# Side-chain swaps in a minibinder against a Gloeothece acetyltransferase

How does a small protein grip a surface that mixes greasy side chains with charges, polar groups and exposed backbone? The chosen site on a GCN5-related N-acetyltransferase from Gloeothece poses this problem to an 86-residue minibinder.

Target sequence: MEWNIRLANLEDFPQIHQLIKQVFEENSKYEMTEEGQKNFLLFIQTHELISRSQNGAEFWVCEADAKIVGVIEFAYYNHIYLYFVEKNYRGQGVGKALFNQIKTRVKGDITANSTAYALPVYLKLGFVQNGKLFTRKGISAYPVMYKRD

Starting binder: MKTEEEKLEEFKEQLKILFKKGLKEKGLDEVTEEQIDEVLEGQYDYFANIFFQIQNSYNEKIIYLNIVLPLKGKFPIVKVDLRKIQ

The two are predicted to dock like this:
Amino acid sequence: MEWNIRLANLEDFPQIHQLIKQVFEENSKYEMTEEGQKNFLLFIQTHELISRSQNGAEFWVCEADAKIVGVIEFAYYNHIYLYFVEKNYRGQGVGKALFNQIKTRVKGDITANSTAYALPVYLKLGFVQNGKLFTRKGISAYPVMYKRD
Amino acid sequence: MKTEEEKLEEFKEQLKILFKKGLKEKGLDEVTEEQIDEVLEGQYDYFANIFFQIQNSYNEKIIYLNIVLPLKGKFPIVKVDLRKIQ
């Protein structure tokens, strides 16, 4: 494996935006209404990513060959906001390495709101569904939780 | 007694006022109302979560937000004092 996990630098956020947008175009948009797609695309604008990083969010990236191929955003109350791996790097442990980094940063339970597409990934990591499917602003999600002792 | 929806709308109004003031203080008067709305639209919920939930924590005080906007290929930061919101 010729990749590493590190904290995002300010100059990384345009690439982070492009990575998330690419995965969104491939998969995630099909689980959203037109309104949901608009809201998600606003949420991932480069300035919004930077702003959250300046207000308590941590962005950890996987870098391979000077490219960002994975990202996880985690913030207040141990919540994962964004979690994406580039198509060609899936199944190689990148996602698990990003999540393991978050586990070293926090001591409590970790939560996320999973799309149907991502749900198997969270379950494989050891998350459990902790609520019913809900829809908010055109985006449907399964609340999931990774329990810590 | 205000509903959660009313509290959120009041927060958004006050945050926008403070952001506009911060823009003026940084000499960024050319930023339009539409640009301001676009900058804030995707971030209101995140900022509101910080304001309402973290301020109720006994051990944390977040008194500033850093609002970032795209301007001429750069990302200037406007600091907003949350103590001036309700």
């Amino acid at each position: 494996m010729e990749w590493n996990i590190r904290l995002a630098n300010l100059e990384d956020f345009p690439q982070i935006h492009q990575l998330i947008k690419q995965v969104f175009e491939e998969n995630s948009k099909y689980e959203m209404t037109e309104e949901g797609q608009k809201n998600f695309l606003l949420f991932i604008q480069t300035h919004e990513l930077i702003s959250r990083s300046q207000n308590g969010a941590e962005f950890w990236v996987c870098e391979a060959d000077a490219k960002i191929v994975g990202v996880i955003e985690f913030a207040y109350y141990n919540h994962i906001y964004l979690y994406f791996v580039e198509k060609n790097y899936r199944g190689q442990g990148v996602g698990k390495a990003l999540f393991n980094q978050i586990k070293t940063r926090v001591k409590g339970d970790i939560t996320a709101n999973s799309t149907a597409y991502a749900l198997p990934v969270y379950l494989k990591l050891g998350f459990v569904q902790n609520g019913k499917l809900f829809t908010r602003k055109g985006i449907s999600a399964y609340p999931v939780m990774y329990k810590r002792d | 007694m205000k509903t959660e929806e009313e509290k959120l709308e009041e927060f958004k109004e006050q945050l926008k006022i403070l952001f506009k003031k911060g823009l003026k203080e940084k000499g960024l008067d050319e930023v339009t109302e539409e640009q301001i709305d676009e900058v804030l639209e995707g971030q209101y919920d995140y900022f509101a979560n910080i304001f309402f939930q973290i301020q109720n924590s006994y051990n944390e005080k977040i008194i500033y937000l850093n609002i970032v906007l795209p301007l001429k290929g750069k990302f200037p930061i406007v600091k907003v004092d949350l103590r001036k919101i309700q």

All structures and binding effects here are inferred by computation, not measured. Each trial is compared with the baseline, the best design so far.

## Trial 1: I77Q

Binder I77, on the second strand, packs against target Q54. Should we worry that I77Q harms binding?

Prediction: No, it should enhance it, and I77Q joins the baseline. Glutamine only grazes Q54, but binder Q43 gains a hydrogen bond to target E48, and binder L65 now rests on target N55. An amide may suit this polar neighbor better than a hydrocarbon does.

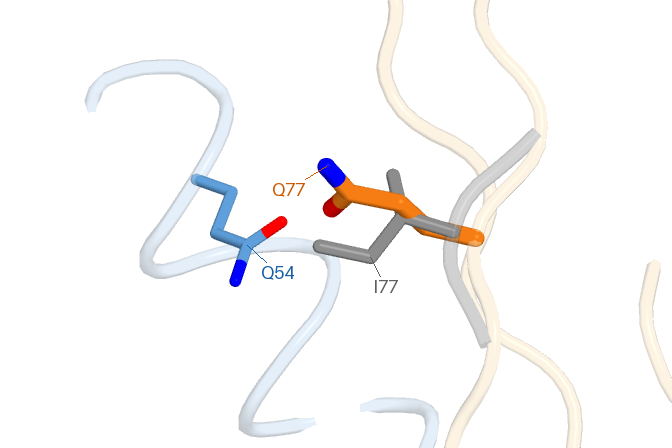
I77Q beside target Q54, with the old side chain gray, the new one orange and target residues blue. Throughout, dashed lines are the polar contacts of just the one model drawn; the text follows the consensus of the predictions, so the two can differ.

## Trial 2: Q43S

Binder Q43, in the second helix, packs against and hydrogen-bonds to target E48. Does Q43S enhance binding?

Prediction: Yes, and it is carried forward. Serine keeps the hydrogen bond without the packing, while binder N66 loses a bond to the backbone of target Q54. A short donor may do the job with less flexibility to surrender.

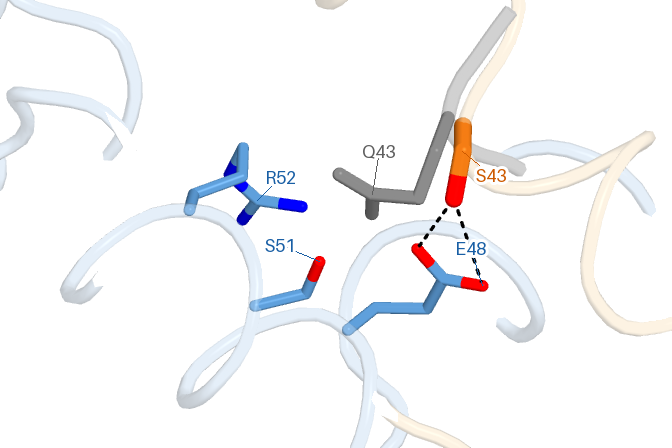
Q43S with target E48, S51 and R52.

## Trial 3: P70R

Binder P70 lies in a loop, against target H47. Does binding get worse or better with P70R?

Prediction: Much worse, most likely. No reliable binding pose emerges. Proline's compact, rigid ring may shape the loop in a way arginine cannot.

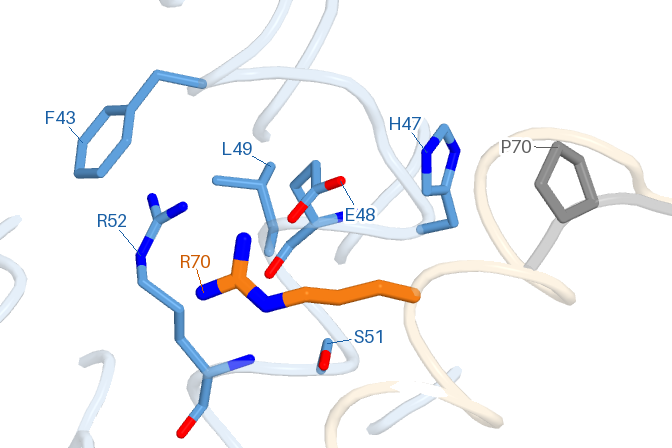
P70R overlaid on the baseline pose, near target H47, E48 and S51.

## Trial 4: G42K

Binder G42, in the second helix, lightly brushes target L42, F43 and E48. Would skipping G42K mean missing a better binder?

Prediction: No, binding should decline sharply. The model cannot place the binder with confidence. Although lysine could pair with E48, there may be no room for it.

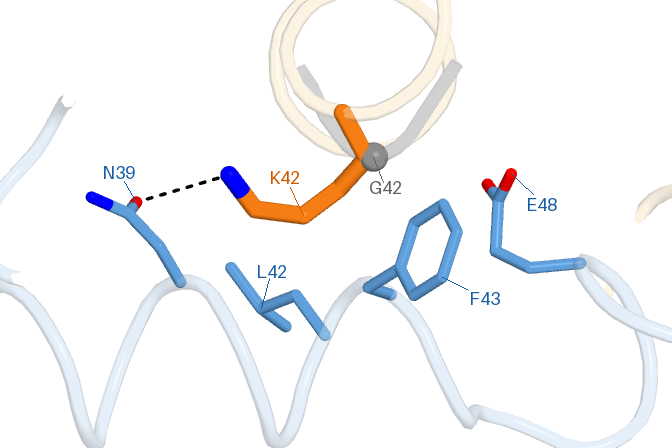
G42K with target N39, L42, F43 and E48.

## Trial 5: V39F

Binder V39, in the same helix, just reaches target H47 and E48. Does V39F help, hurt or make no difference?

Prediction: It hurts badly. F39 gains a backbone hydrogen bond with target H47, but binder N66 loses its own with target S51. The bulky ring may shift how the binder sits.

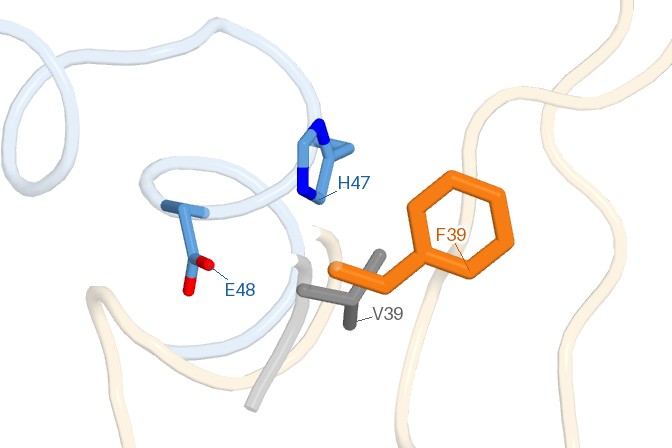
V39F with target H47 and E48.

## Trial 6: F75V

Binder F75 extends from a loop onto target T46, H47 and I50. Is F75V cause for concern?

Prediction: Yes, binding is expected to worsen greatly. Valine makes no lasting contact, probably because it is too short. Binder E38 gains packing on target L42, but binder F47 leaves target N55, and binder N66 loses its bond with target S51.

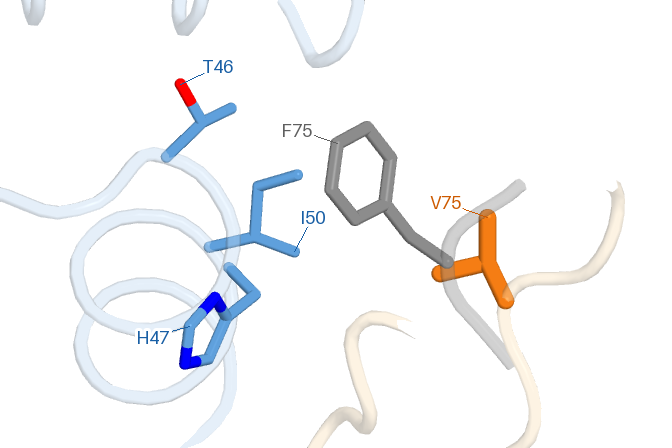
F75V with target T46, H47 and I50.

## Trial 7: E41W

Binder E41, in the second helix, packs on target L42 and forms a salt bridge with target K137. Does E41W strengthen binding?

Prediction: No, it should weaken it severely, and no credible pose is found. Tryptophan cannot supply the negative charge that presumably suits K137.

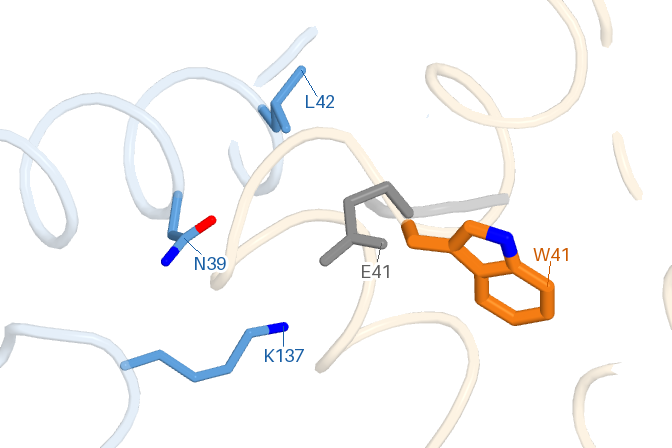
E41W overlaid on the baseline pose, near target N39, L42 and K137.

## Trial 8: E41S/N66G

Binder E41 meets target L42 and K137, while binder N66, on the first strand, makes backbone hydrogen bonds with target S51 and N55. Is binding worse or better with E41S/N66G?

Prediction: Far worse, most likely. Serine loses the salt bridge and scarcely reaches L42; glycine keeps only the N55 bond. Lost charge or a floppier strand could be responsible, and the pairing leaves this unresolved.

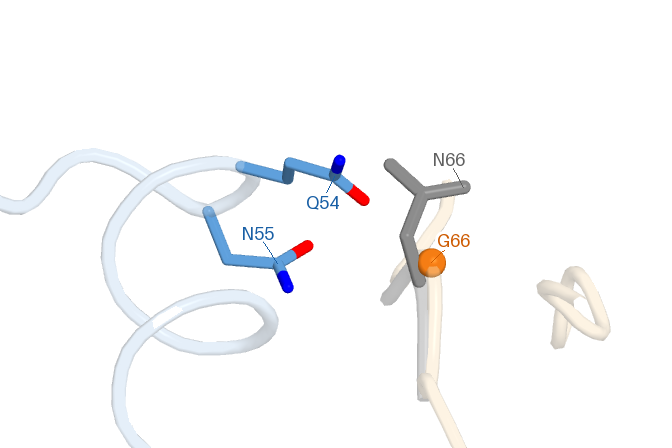
N66G with target Q54 and N55.

## Trial 9: Y46F

Binder Y46, in the second helix, packs against target R52, N55, A75 and Y81, and hydrogen-bonds to the backbone of target N55 and A57. Would dropping Y46F forfeit a better binder?

Prediction: No, binding should decline. Phenylalanine packs on target R52, A57, A75 and Y81 but makes neither hydrogen bond. The hydroxyl appears to anchor the ring to the target's loop.

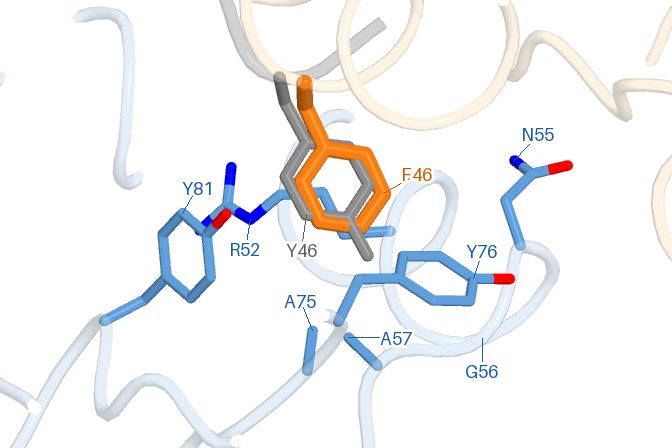
Y46F among target R52, N55, A57, A75 and Y81.

## Trial 10: Y46Q/N59M

Binder Y46 both packs and hydrogen-bonds at the site, whereas binder N59, in a loop, has no regular target contact. Is Y46Q/N59M helpful, harmful or neutral?

Prediction: Very harmful. The complex has no dependable pose. Losing the aromatic ring is a plausible cause, though the methionine cannot be ruled out.

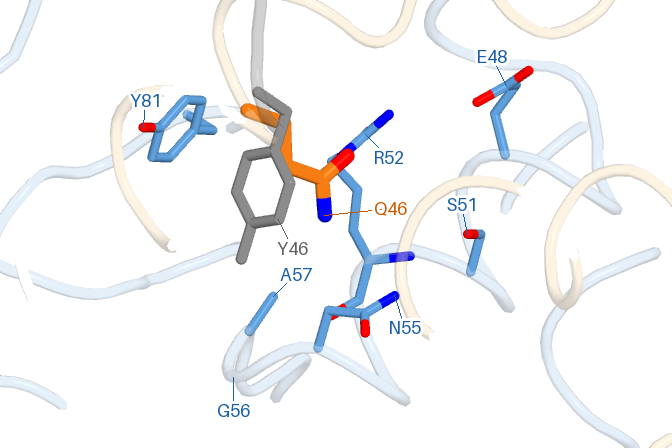
Y46Q overlaid on the baseline pose, near target R52, N55, A57 and Y81.

## Trial 11: Y58W

Binder Y58, in a loop, leans on target Y77. Should we fear for binding with Y58W?

Prediction: No, it seems to leave binding about the same, so the baseline stands. Tryptophan has no consistent target contact, suggesting that this aromatic pairing contributes little.

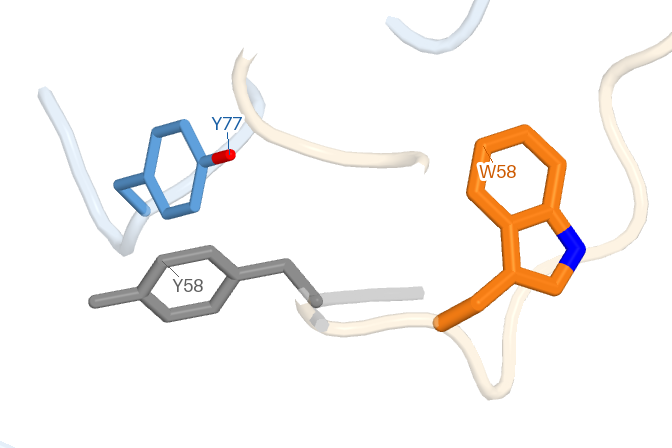
Y58W with target Y77.

## Trial 12: F75W

Binder F75 covers target T46, H47 and I50. Does F75W improve binding?

Prediction: No, it is expected to reduce it. Tryptophan reaches the same residues, but binder F47 loses its packing on target N55. With valine faring worse still, the patch seems to favor an aromatic ring of phenylalanine's size.

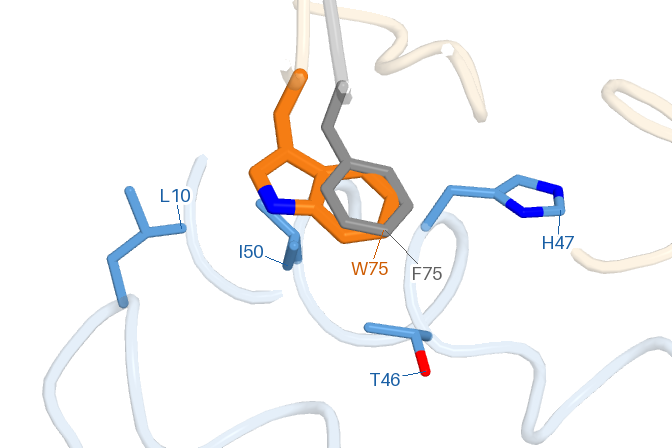
F75W with target L10, T46, H47 and I50.

## Trial 13: L69D

Binder L69, in a loop, makes glancing contact with target H47. Which way does L69D move binding?

Prediction: Steeply downward, most likely, with the pose left uncertain. Aspartate might disturb the binder's own packing or repel nearby target E48.

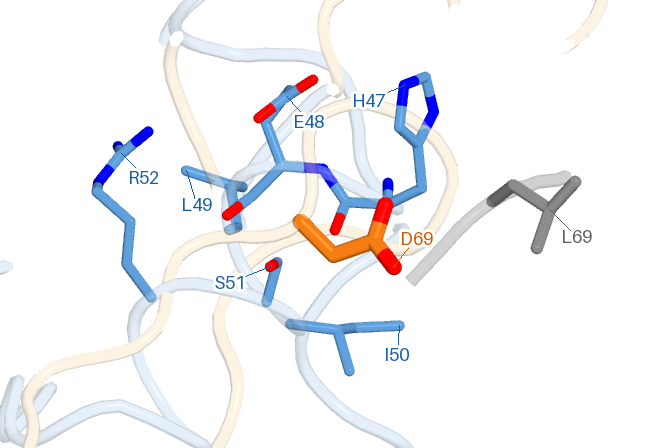
L69D overlaid on the baseline pose, near target H47, E48 and I50.

## Trial 14: P70L

Binder P70 rests against target H47. Would leaving out P70L cost us a better binder?

Prediction: No, binding should fall sharply. No convincing pose is found. Since leucine and arginine both fare poorly, proline's shape and backbone constraint probably matter more than greasiness alone.

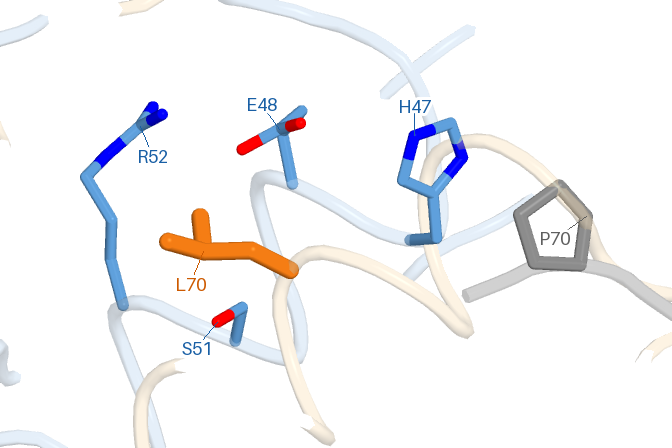
P70L overlaid on the baseline pose, near target H47, E48, S51 and R52.

## Trial 15: L8A/S57P

Neither binder L8, in the first helix, nor binder S57, in a loop, keeps in touch with the target. Does L8A/S57P help, hurt or do neither?

Prediction: It helps, and both swaps enter the baseline. Neither new residue holds a target contact. Binder S43, however, gains a backbone hydrogen bond with target E48, plus packing and a hydrogen bond with target R52, while binder F47 leaves target N55. The effect appears indirect and cannot be credited to either swap alone.

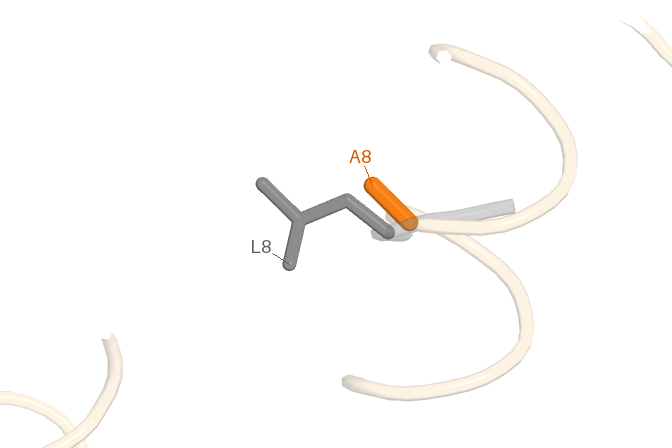
L8A, with no target residue close enough to draw.

## Trial 16: Q55L

Binder Q55 sits in a loop without a persistent target contact. Should Q55L worry us?

Prediction: Yes, binding is expected to suffer greatly. Leucine also stays off the target. Binder F47 regains target N55, but binder I62 loses its packing on target Y76, and binder V68 on target I50 and S51. A rearranged loop is possible, though the contacts do not reveal the cause.

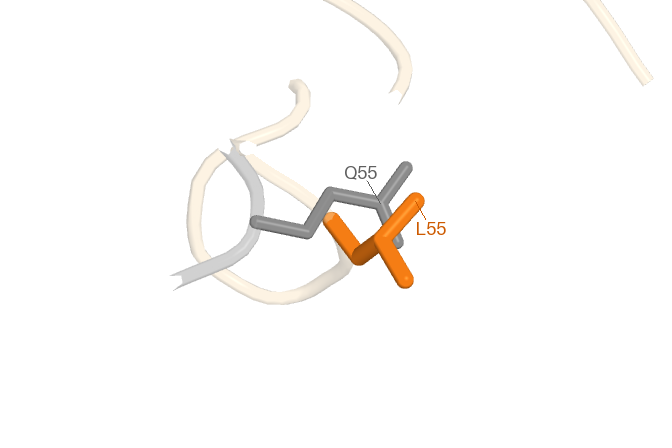
Q55L, with no target residue close enough to draw.

## What this target wants from a binder

The best design carries L8A/Q43S/S57P/I77Q. It is predicted to bind far better than the start, with a confidently modelled interface.

Final binder: MKTEEEKAEEFKEQLKILFKKGLKEKGLDEVTEEQIDEVLEGSYDYFANIFFQIQNPYNEKIIYLNIVLPLKGKFPQVKVDLRKIQ

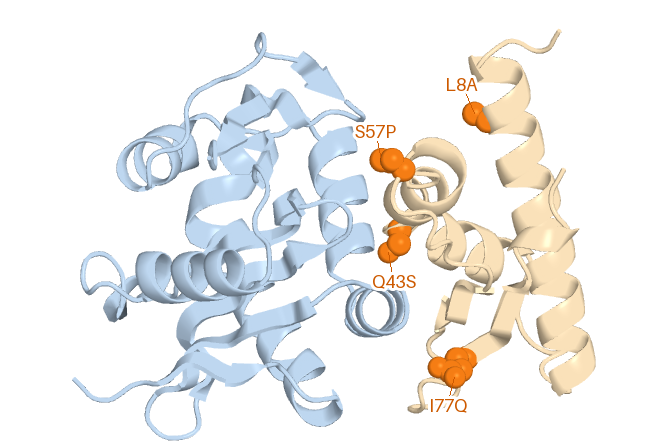
The final complex, with the target pale blue, the binder pale orange and side chains that differ from the start as orange spheres.

Along the binder's second helix, the predictions favor tyrosine at 46, its ring packed among target R52, A75 and Y81 and its hydroxyl bonded to the backbone of target N55 and A57. They favor a small polar serine at 43, facing target E48 and R52, and glutamate at 41, facing target K137. Binder D45, never varied, adds salt bridges to target R136 and K137.

Across the target's helix, the predictions favor binder P70 on target H47 and binder F75 on target T46, H47 and I50. Binder N66 and V68 supply backbone hydrogen bonds with target S51, and the favored glutamine at binder position 77 hydrogen-bonds to target Q54 in the final model.

The predictions argue against added bulk at binder positions 39 and 42, aspartate at 69, leucine at 55, replacing P70 and resizing F75. Even residues that hardly meet the target can change predicted binding, perhaps by positioning those that do.